Researcher: The target is a DUF3859 domain-containing protein from Planctomycetota, possibly just one domain of it. The site lies mostly on strands, with some loop residues, and the binder is an antibody Fv.

Target: MAKRKRDIRIRTYGIYTKWDSDSKNLPKVAEITTSVRAVVDVEFGFVASIRGAKNERLEYRIDHPGILDAEGNRRPPFDGVVYVKTNDWNFYLGDTIWEPIADKLGPWHMSIRLGGEVVAEKTFQLYNHESLPG

Starting design: VH: EVQLVESGGGLVQPGGSLKLSCAASGFTFSDYLMNWVRQAPGKGLEWVARIRSKLLKYDTYYADSVKDRFTISRDDSKNTAYLQMNNLKTEDTAVYYCARGVYTEDDLDIYWGQGTLVTVSS VL: QTVVTQEPSLTVSPGGTVTLTCGSSTGADLRDINVNWVQQKPGQAPRGLIGSTDYRFSGTPARFSGSLLGGKAALTLSGVQPEDEAEYYCLLGIGPFWVFGGGTKLTVL

Co-folded model of the target and the binder:
């Protein structure tokens, strides 16, 4: 039996319509961009197509720009683990913007790993003014 | 089927005004940003303006060449985007296209209309 | 002021392979930029071919592929057909703005 080579691709990224985490449906992308105006309730991230990796341990991570806890200390990166459900699977990694806006401005690096290897990643720039990023 | 239909083009004198429309169908218009892109005769494509969705407070952005003269707007109840063009110059002569990037898990296309010709000439 | 640079013209024989490139004057990291490729045949409206660097749009023939190559975006046509003779624009989403390249005229001889 020949081993299948896994194939991971980012299908979409940017701003999404509201995602229901209790649904099997993927969120619908509304704008393909890495430049995100920081507005409360804006959903952003990426959808990855993951092929040939059923039952593998998928680690996800969101390196935020410096979000603070209740004591004013920088929170650690947001992370977690899921297991790939099928050999043709789609996974949404994203976040929703919440108050306060100020500590969410700047770079958000989102990544997923399989077998310790980064297999998809994207950096989003959150901003709160009309000037061009960069 | 996604469709974008531009209208409102025509002949106008320098200093004049014209309002273009882009009627959209086949998708939930209110969820998506809209762009205007133009192409002068024999030239390449030039981005003109963008308007974002209601979620992003209908933010607008303009190319420097049209800033303060053109105004992009939308009416989500009519599935229509607009481009109000004031103080027109001969260099604004072009075919004007509306365009939208749409994505669902089944469709990632940028959709283009067929364009409407604006001629600014004495 | 970002300038997006493409080869002005390229020529390829039917059945051949050609790669069109698209670069930014600022040297921006294109991995985080929405890169699109647009085809326009004479007298026609533009048609999207590829988005998000390498995603073929519905109806885009498999001989078209997108990639990043040496800090530039690349559109590769393998097994070029006569009907591929057209102008090809890259389009970069830079911040909230779209910036088109100058276009590459592809001649199939």
């Amino acid at each position: 039996m020949a081993k299948r080579k896994r194939d991971i691709r980012i299908r979409t990224y940017g701003i999404y319509t509201k995602w229901d985490s209790d649904s099997k449906n993927l969120p619908k992308v509304a704008e393909i961009t890495t430049s995100v105006r920081a507005v409360v309730d804006v959903e952003f991230g990426f959808v990855a197509s993951i092929r040939g990796a059923k039952n593998e341990r998928l680690e996800y991570r969101i390196d935020h720009p410096g979000i603070l806890d209740a004591e004013g200390n920088r929170r650690p990166p947001f992370d977690g683990v899921v297991y790939v459900k099928t050999n043709d699977w789609n996974f949404y990694l994203g976040d929703t913007i919440w108050e306060p806006i100020a500590d969410k401005l700047g770079p958000w690096h989102m990544s997923i790993r399989l077998g310790g290897e980064v297999v998809a990643e994207k950096t989003f720039q959150l901003y709160n003014h009309e000037s061009l990023p960069g | 089927e996604v469709q974008l239909v531009e209208s409102g083009g025509g002949l106008v004198q320098p200093g004049g005004s014209l309002k273009l429309s882009c009627a959209a169908s086949g998708f939930t218009f209110s969820d998506y940003l809209m762009n205007w892109v133009r192409q002068a005769p024999g030239k390449g494509l030039e981005w003109v303006a963008r308007i974002r969705s209601k979620l992003l407070k209908y933010d607008t952005y303009y190319a420097d060449s049209v800033k303060d003269r053109f105004t992009i707007s939308r009416d989500d109840s009519k599935n229509t985007a607009y481009l109000q063009m004031n103080n027109l110059k001969t260099e604004d002569t072009a075919v004007y296209y509306c365009a939208r990037g749409v994505y669902t898990e089944d469709d990632l296309d940028i959709y283009w209309g067929q364009g409407t010709l604006v001629t600014v000439s004495s | 002021q970002t300038v997006v640079t493409q080869e002005p013209s390229l020529t390829v024989s039917p059945g051949g392979t050609v790669t069109l490139t698209c670069g930014s004057s600022t040297g921006a990291d294109l991995r985080d930029i929405n890169v699109n490729w647009v085809q326009q045949k004479p007298g026609q409206a533009p048609r999207g071919l590829i988005g998000s660097t390498d995603y073929r749009f519905s109806g885009t023939p498999a001989r078209f592929s997108g990639s990043l190559l040496g800090g530039k975006a690349a559109l590769t046509l393998s097994g070029v057909q006569p009907e591929d003779e057209a102008e090809y624009y890259c389009l970069l989403g830079i911040g909230p703005f779209w910036v088109f390249g100058g276009g590459t005229k592809l001649t199939v001889l």

Modeller: All structures and outcomes here are computed predictions, untested by experiment. Binder residues carry HC or LC, for heavy or light chain, and are numbered sequentially along each chain. Unprefixed residues are the target's.

Researcher: HC S53, in CDR-H2, has no stable target contact. True or false: the HC S53I variant would outperform the starting design.

Modeller: False, they are predicted to roughly tie, so the start remains the working design. The isoleucine grazes T17 and A30. HC D31 trades T17 for a salt bridge with K28, and HC Y32 leaves A30, so gains and losses may cancel.

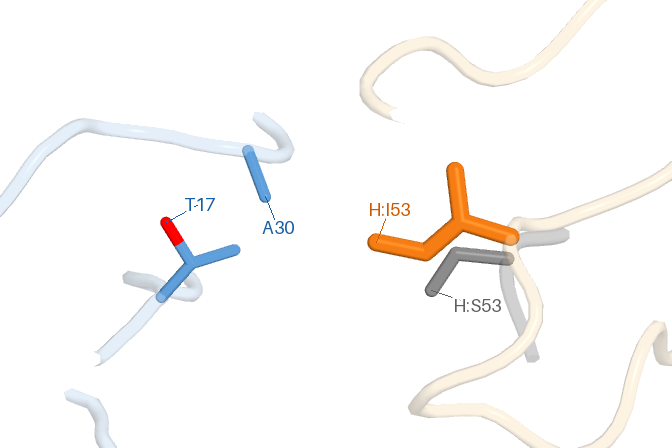
HC S53I beside T17 and A30, with the old side chain gray, the new one orange and target residues blue. The close-ups each come from a single predicted structure, whose polar contacts are dashed; the description keeps to bonds found in a majority of the models.

Researcher: HC D31 rests against T17, HC R50 forms a salt bridge with E31, and the LC D32 backbone hydrogen-bonds to T34. Is binding worse or better with HC D31F/HC R50N/LC D32R?

Modeller: Far worse, as predicted, and no reliable pose emerges. Removing a positive partner of E31 could hurt, but all three mutations alter charge, and their effects can't be separated.

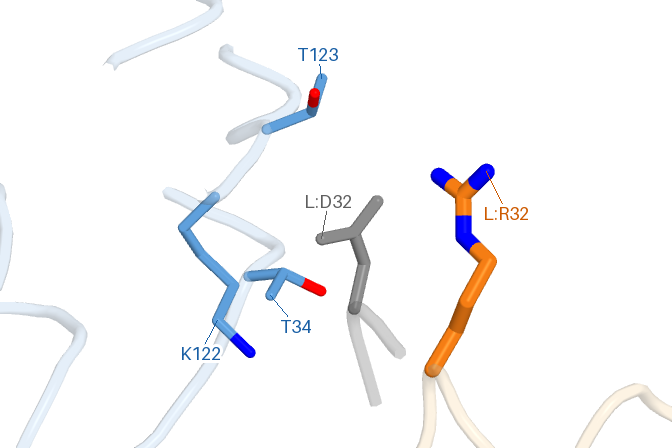
LC D32R with T34, K122 and T123.

Researcher: If we swap in only LC D32Y, at that T34 contact, does the binder hold on any differently?

Modeller: Yes, it is expected to lose hold, and its placement becomes uncertain. Tyrosine could still make a backbone bond, so the side chain probably matters: a small acid may suit nearby K122 better than a bulky ring.

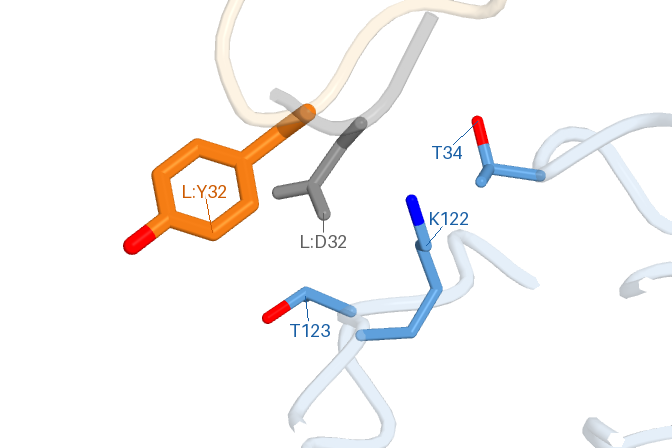
LC D32Y laid onto the working design's pose, with T34, K122 and T123.

Researcher: HC T28, in CDR-H1, makes no lasting contact. Claim: HC S28, from the mutation HC T28S, gives a better binder. Agree or disagree?

Modeller: Disagree; predicted binding is about equal, and the mutation isn't kept. Serine doesn't engage the target either, so the lost methyl group seems unimportant.

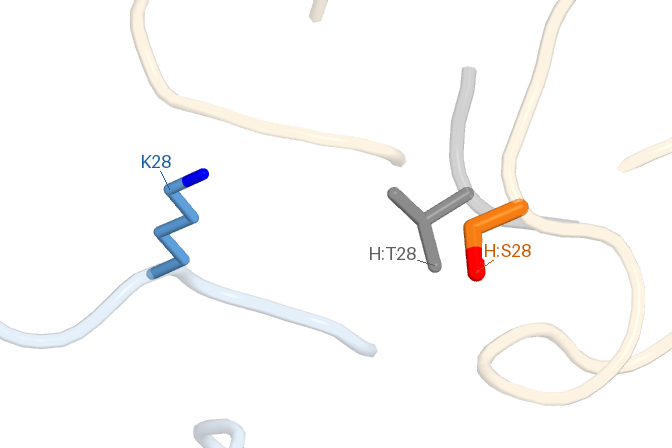
HC T28S with K28.

Researcher: HC L55 lies against V42, HC Y103 brushes V29, and LC F97 has no settled contact. True or false: HC L55K/HC Y103F/LC F97R would outperform the working design.

Modeller: False, it is predicted to underperform badly, with no dependable binding geometry. A charge beside hydrophobic V42 is one plausible cause, though either other mutation could contribute.

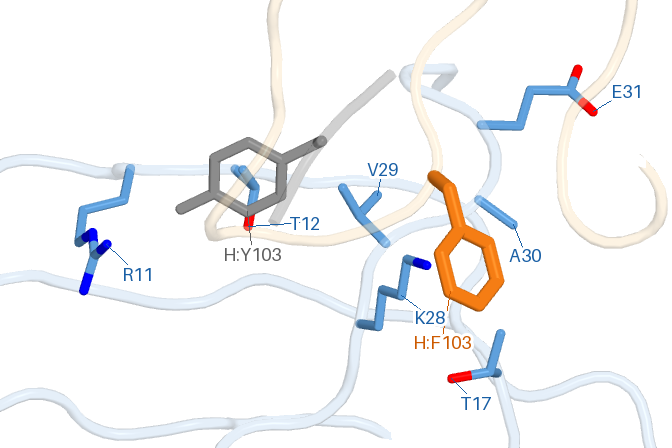
HC Y103F laid onto the working design's pose, with target residues including K28, V29 and A30.

Researcher: HC Y32 touches A30. HC R52 forms a salt bridge with E31 and hydrogen-bonds to Y127 and the S35 backbone, while HC D59 pairs with R37. Is binding worse or better with HC Y32R/R52K/D59Q?

Modeller: Much worse in the prediction, which can't place the binder reliably. Glutamine lacks the charge that complements R37, and lysine can't reproduce arginine's spread of hydrogen bonds. Either might matter, as might losing the tyrosine.

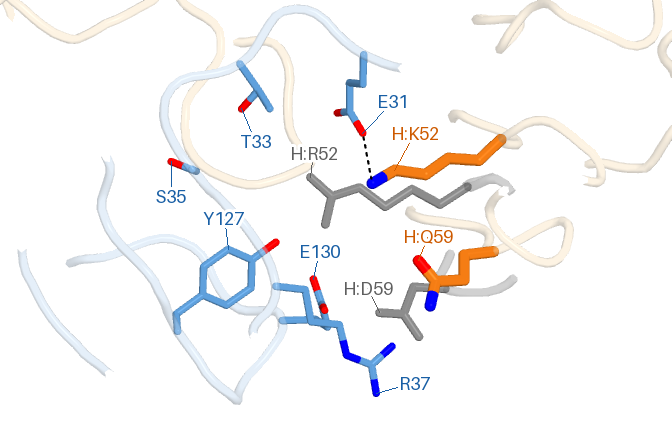
HC R52K/D59Q with target residues including E31, S35, R37 and Y127.

Researcher: If we swap in HC L55D alone, replacing the leucine against V42, does the hold change?

Modeller: Yes, the modelled hold drops sharply, leaving no clear pose. Burying a carboxylate against valine would shed water without gaining a partner. Together with the lysine variant, this suggests the position tolerates charge poorly.

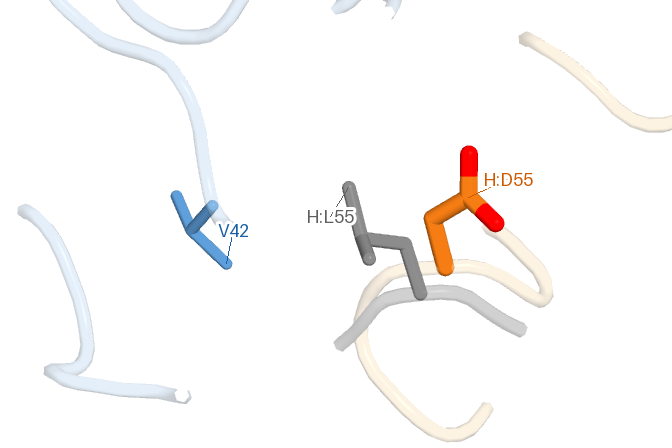
HC L55D laid onto the working design's pose, with V42.

Researcher: HC D59 lies against R37 and forms a salt bridge with it. Claim: HC D59A makes a better binder. Agree or disagree?

Modeller: Disagree; computed binding is far worse, and the pose is unresolved. This mutation stands alone, so the aspartate itself appears important, probably for its charge pairing with R37.

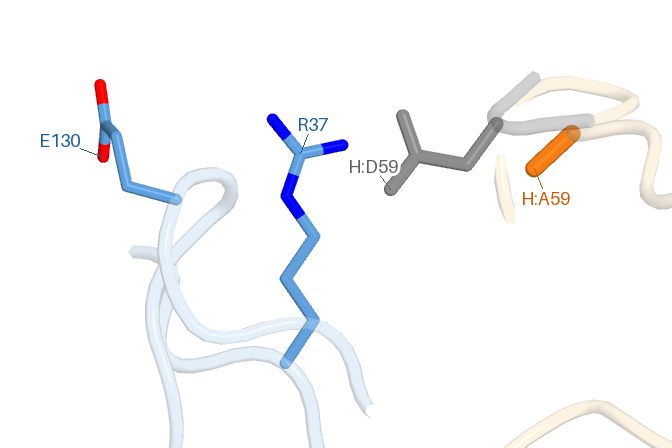
HC D59A with R37 and E130.

Researcher: HC L33 sits against E31, and LC I33 skims Y13. LC N34 contacts I32 and makes a backbone hydrogen bond to Y13. True or false: HC L33F/LC I33D/LC N34P would outperform the working design.

Modeller: False, it is predicted to fall far short, without a trustworthy pose. Proline removes a backbone NH and could distort CDR-L1, but the added charge or larger ring might also be responsible.

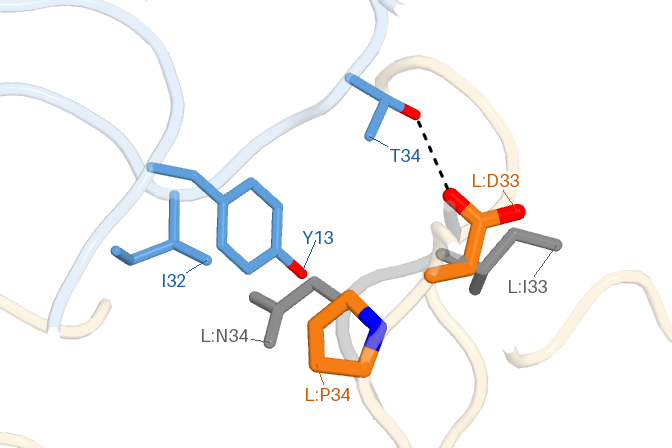
LC I33D/N34P with Y13, I32 and T34.

Researcher: HC T28 has no regular partner, HC L56 nestles against I15 and V42, and LC D54 just reaches R9. Is binding worse or better with HC T28A/HC L56N/LC D54E?

Modeller: Far worse, by prediction, with no convincing placement. Polar asparagine on that hydrophobic patch is the likeliest cause, since the other positions are peripheral, but it isn't tested alone.

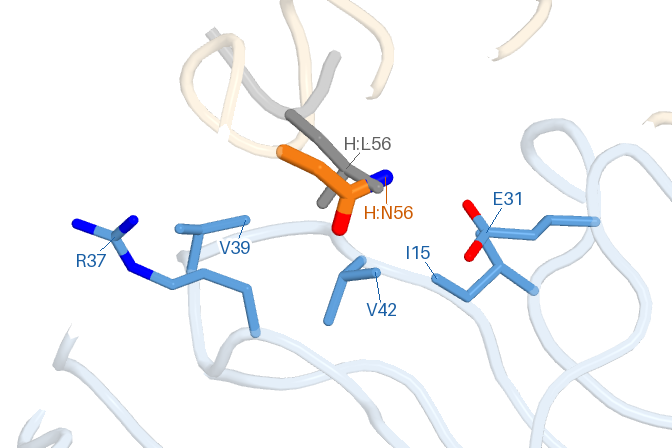
HC L56N with target residues including I15, V39 and V42.

Researcher: HC R52 links E31, S35 and Y127, LC D29 lacks a steady partner, and LC I33 grazes Y13. If we swap in HC R52Y/LC D29S/LC I33T, does the binder hold on differently?

Modeller: Yes, it is predicted to hold on better, and this becomes the working design. The tyrosine lies against E31 and hydrogen-bonds to it, while both LC positions engage as little as before. HC L56 gains R37, HC Y61 gains H129 and HC Y103 gains K28. Meanwhile HC D31 loses T17, HC Y32 loses A30 and HC L55 loses V42. Tyrosine may fit because HC R50 already balances E31's charge, though no variant isolates its contribution.

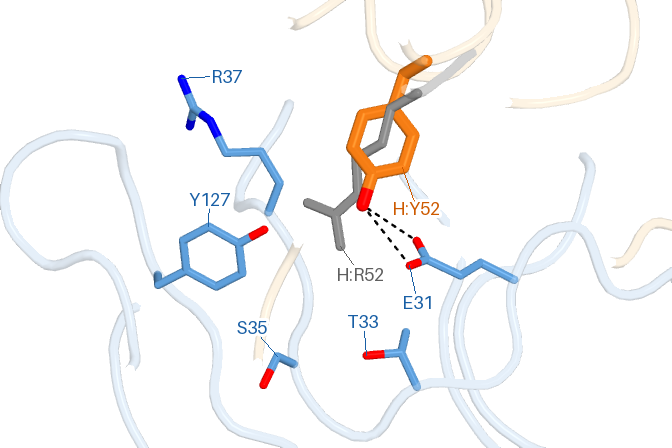
HC R52Y with E31, T33, S35, R37 and Y127.

Researcher: Now HC Y103 leans on K28, the LC G95 backbone hydrogen-bonds to S35, and LC F97 brushes L132 and P133. Claim: HC Y103E/LC G95Y/LC F97I is a better binder. Agree or disagree?

Modeller: Disagree; it is modelled to bind far worse. LC Y95 contacts S35, Y127 and P133, hydrogen-bonding to Y127. But HC E103 only grazes K28 and V29, LC I97 disengages, and HC L56 and HC Y61 lose their new contacts. Losing the original rings, or glycine's flexibility, may outweigh the gains.

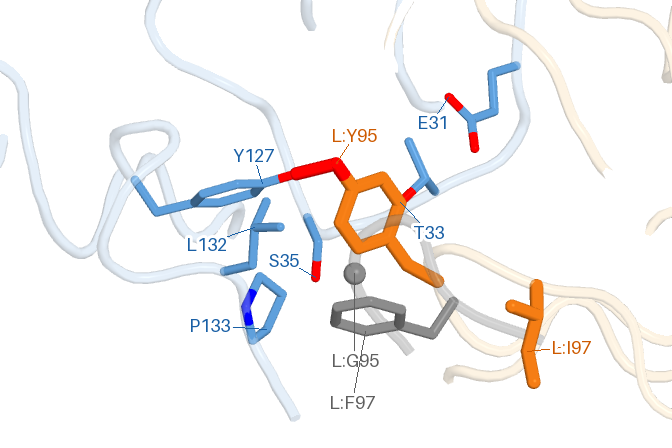
LC G95Y/F97I with target residues including S35, Y127, L132 and P133.

Researcher: HC T104 lightly touches K28 and V29. LC D32 keeps its T34 bond and now has a salt bridge with K122, and LC P96 rests on Y127 and P133. True or false: HC T104M/LC D32L/LC P96F would outperform the working design.

Modeller: False, it is expected to underperform. The phenylalanine spreads across S35, V36, R37, Y127, L132 and P133, yet the methionine finds no partner and the leucine merely skims T34. Losing the K122 salt bridge may contribute, consistent with the other LC D32 variants.

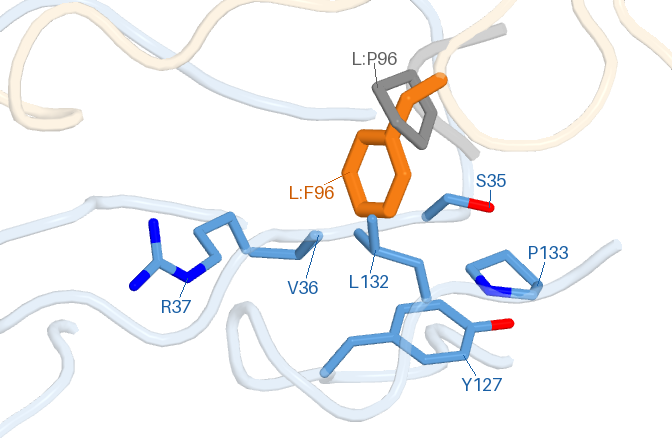
LC P96F with S35, V36, R37, Y127, L132 and P133.

Researcher: HC S53 still has no stable contact. On the present working design, is binding worse or better with HC S53I?

Modeller: Better, as computed, so it is kept. The isoleucine only grazes T17, which hardly explains the gain. Elsewhere HC L55 regains V42, and LC P96 and LC F97 settle against L132, while HC Y61 loses H129, LC D32 loses its T34 bond and LC P96 leaves Y127. The same mutation tied earlier, so its effect seems indirect and dependent on context, perhaps on neighbouring HC Y52.

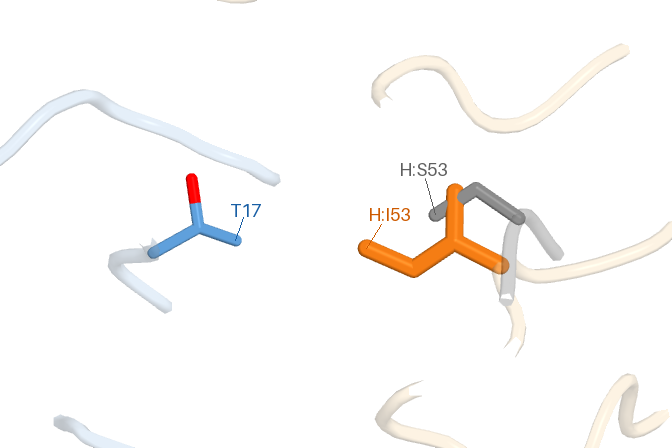
HC S53I with T17.

Researcher: Which design comes out best overall?

Modeller: The one carrying HC R52Y/S53I and LC D29S/I33T. It is predicted to bind far better than the start, with moderate confidence in its interface.

Final design: VH: EVQLVESGGGLVQPGGSLKLSCAASGFTFSDYLMNWVRQAPGKGLEWVARIYIKLLKYDTYYADSVKDRFTISRDDSKNTAYLQMNNLKTEDTAVYYCARGVYTEDDLDIYWGQGTLVTVSS VL: QTVVTQEPSLTVSPGGTVTLTCGSSTGASLRDTNVNWVQQKPGQAPRGLIGSTDYRFSGTPARFSGSLLGGKAALTLSGVQPEDEAEYYCLLGIGPFWVFGGGTKLTVL

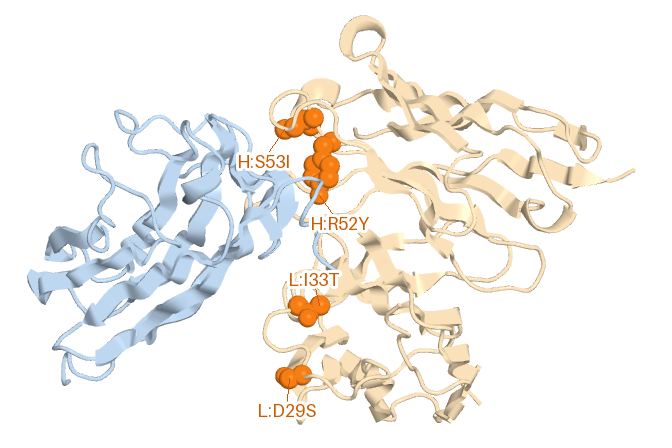
The final complex, target pale blue and binder pale orange, with side chains that differ from the start as orange spheres.

Researcher: What does this target want from a binder?

Modeller: The predictions favor an acid at HC 59 for R37, an acid at LC 32 for K122, and a hydrophobic side chain at HC 55 for V42. Single mutations support each. They also favor isoleucine at HC 53 once the other retained mutations are present.

Less directly, they favor leucine at HC 56 for I15 and V42, and HC L33, HC R50 and HC Y52 around E31. The same goes for LC N34 against I32, and aromatic rings at HC 103 and LC 97 for K28 and L132.

They argue against removing those acids, putting charged or polar groups on the hydrophobic patch, and possibly proline at LC 34. Extra contacts from new rings in CDR-L3 do not guarantee better predicted binding when established contacts are lost alongside.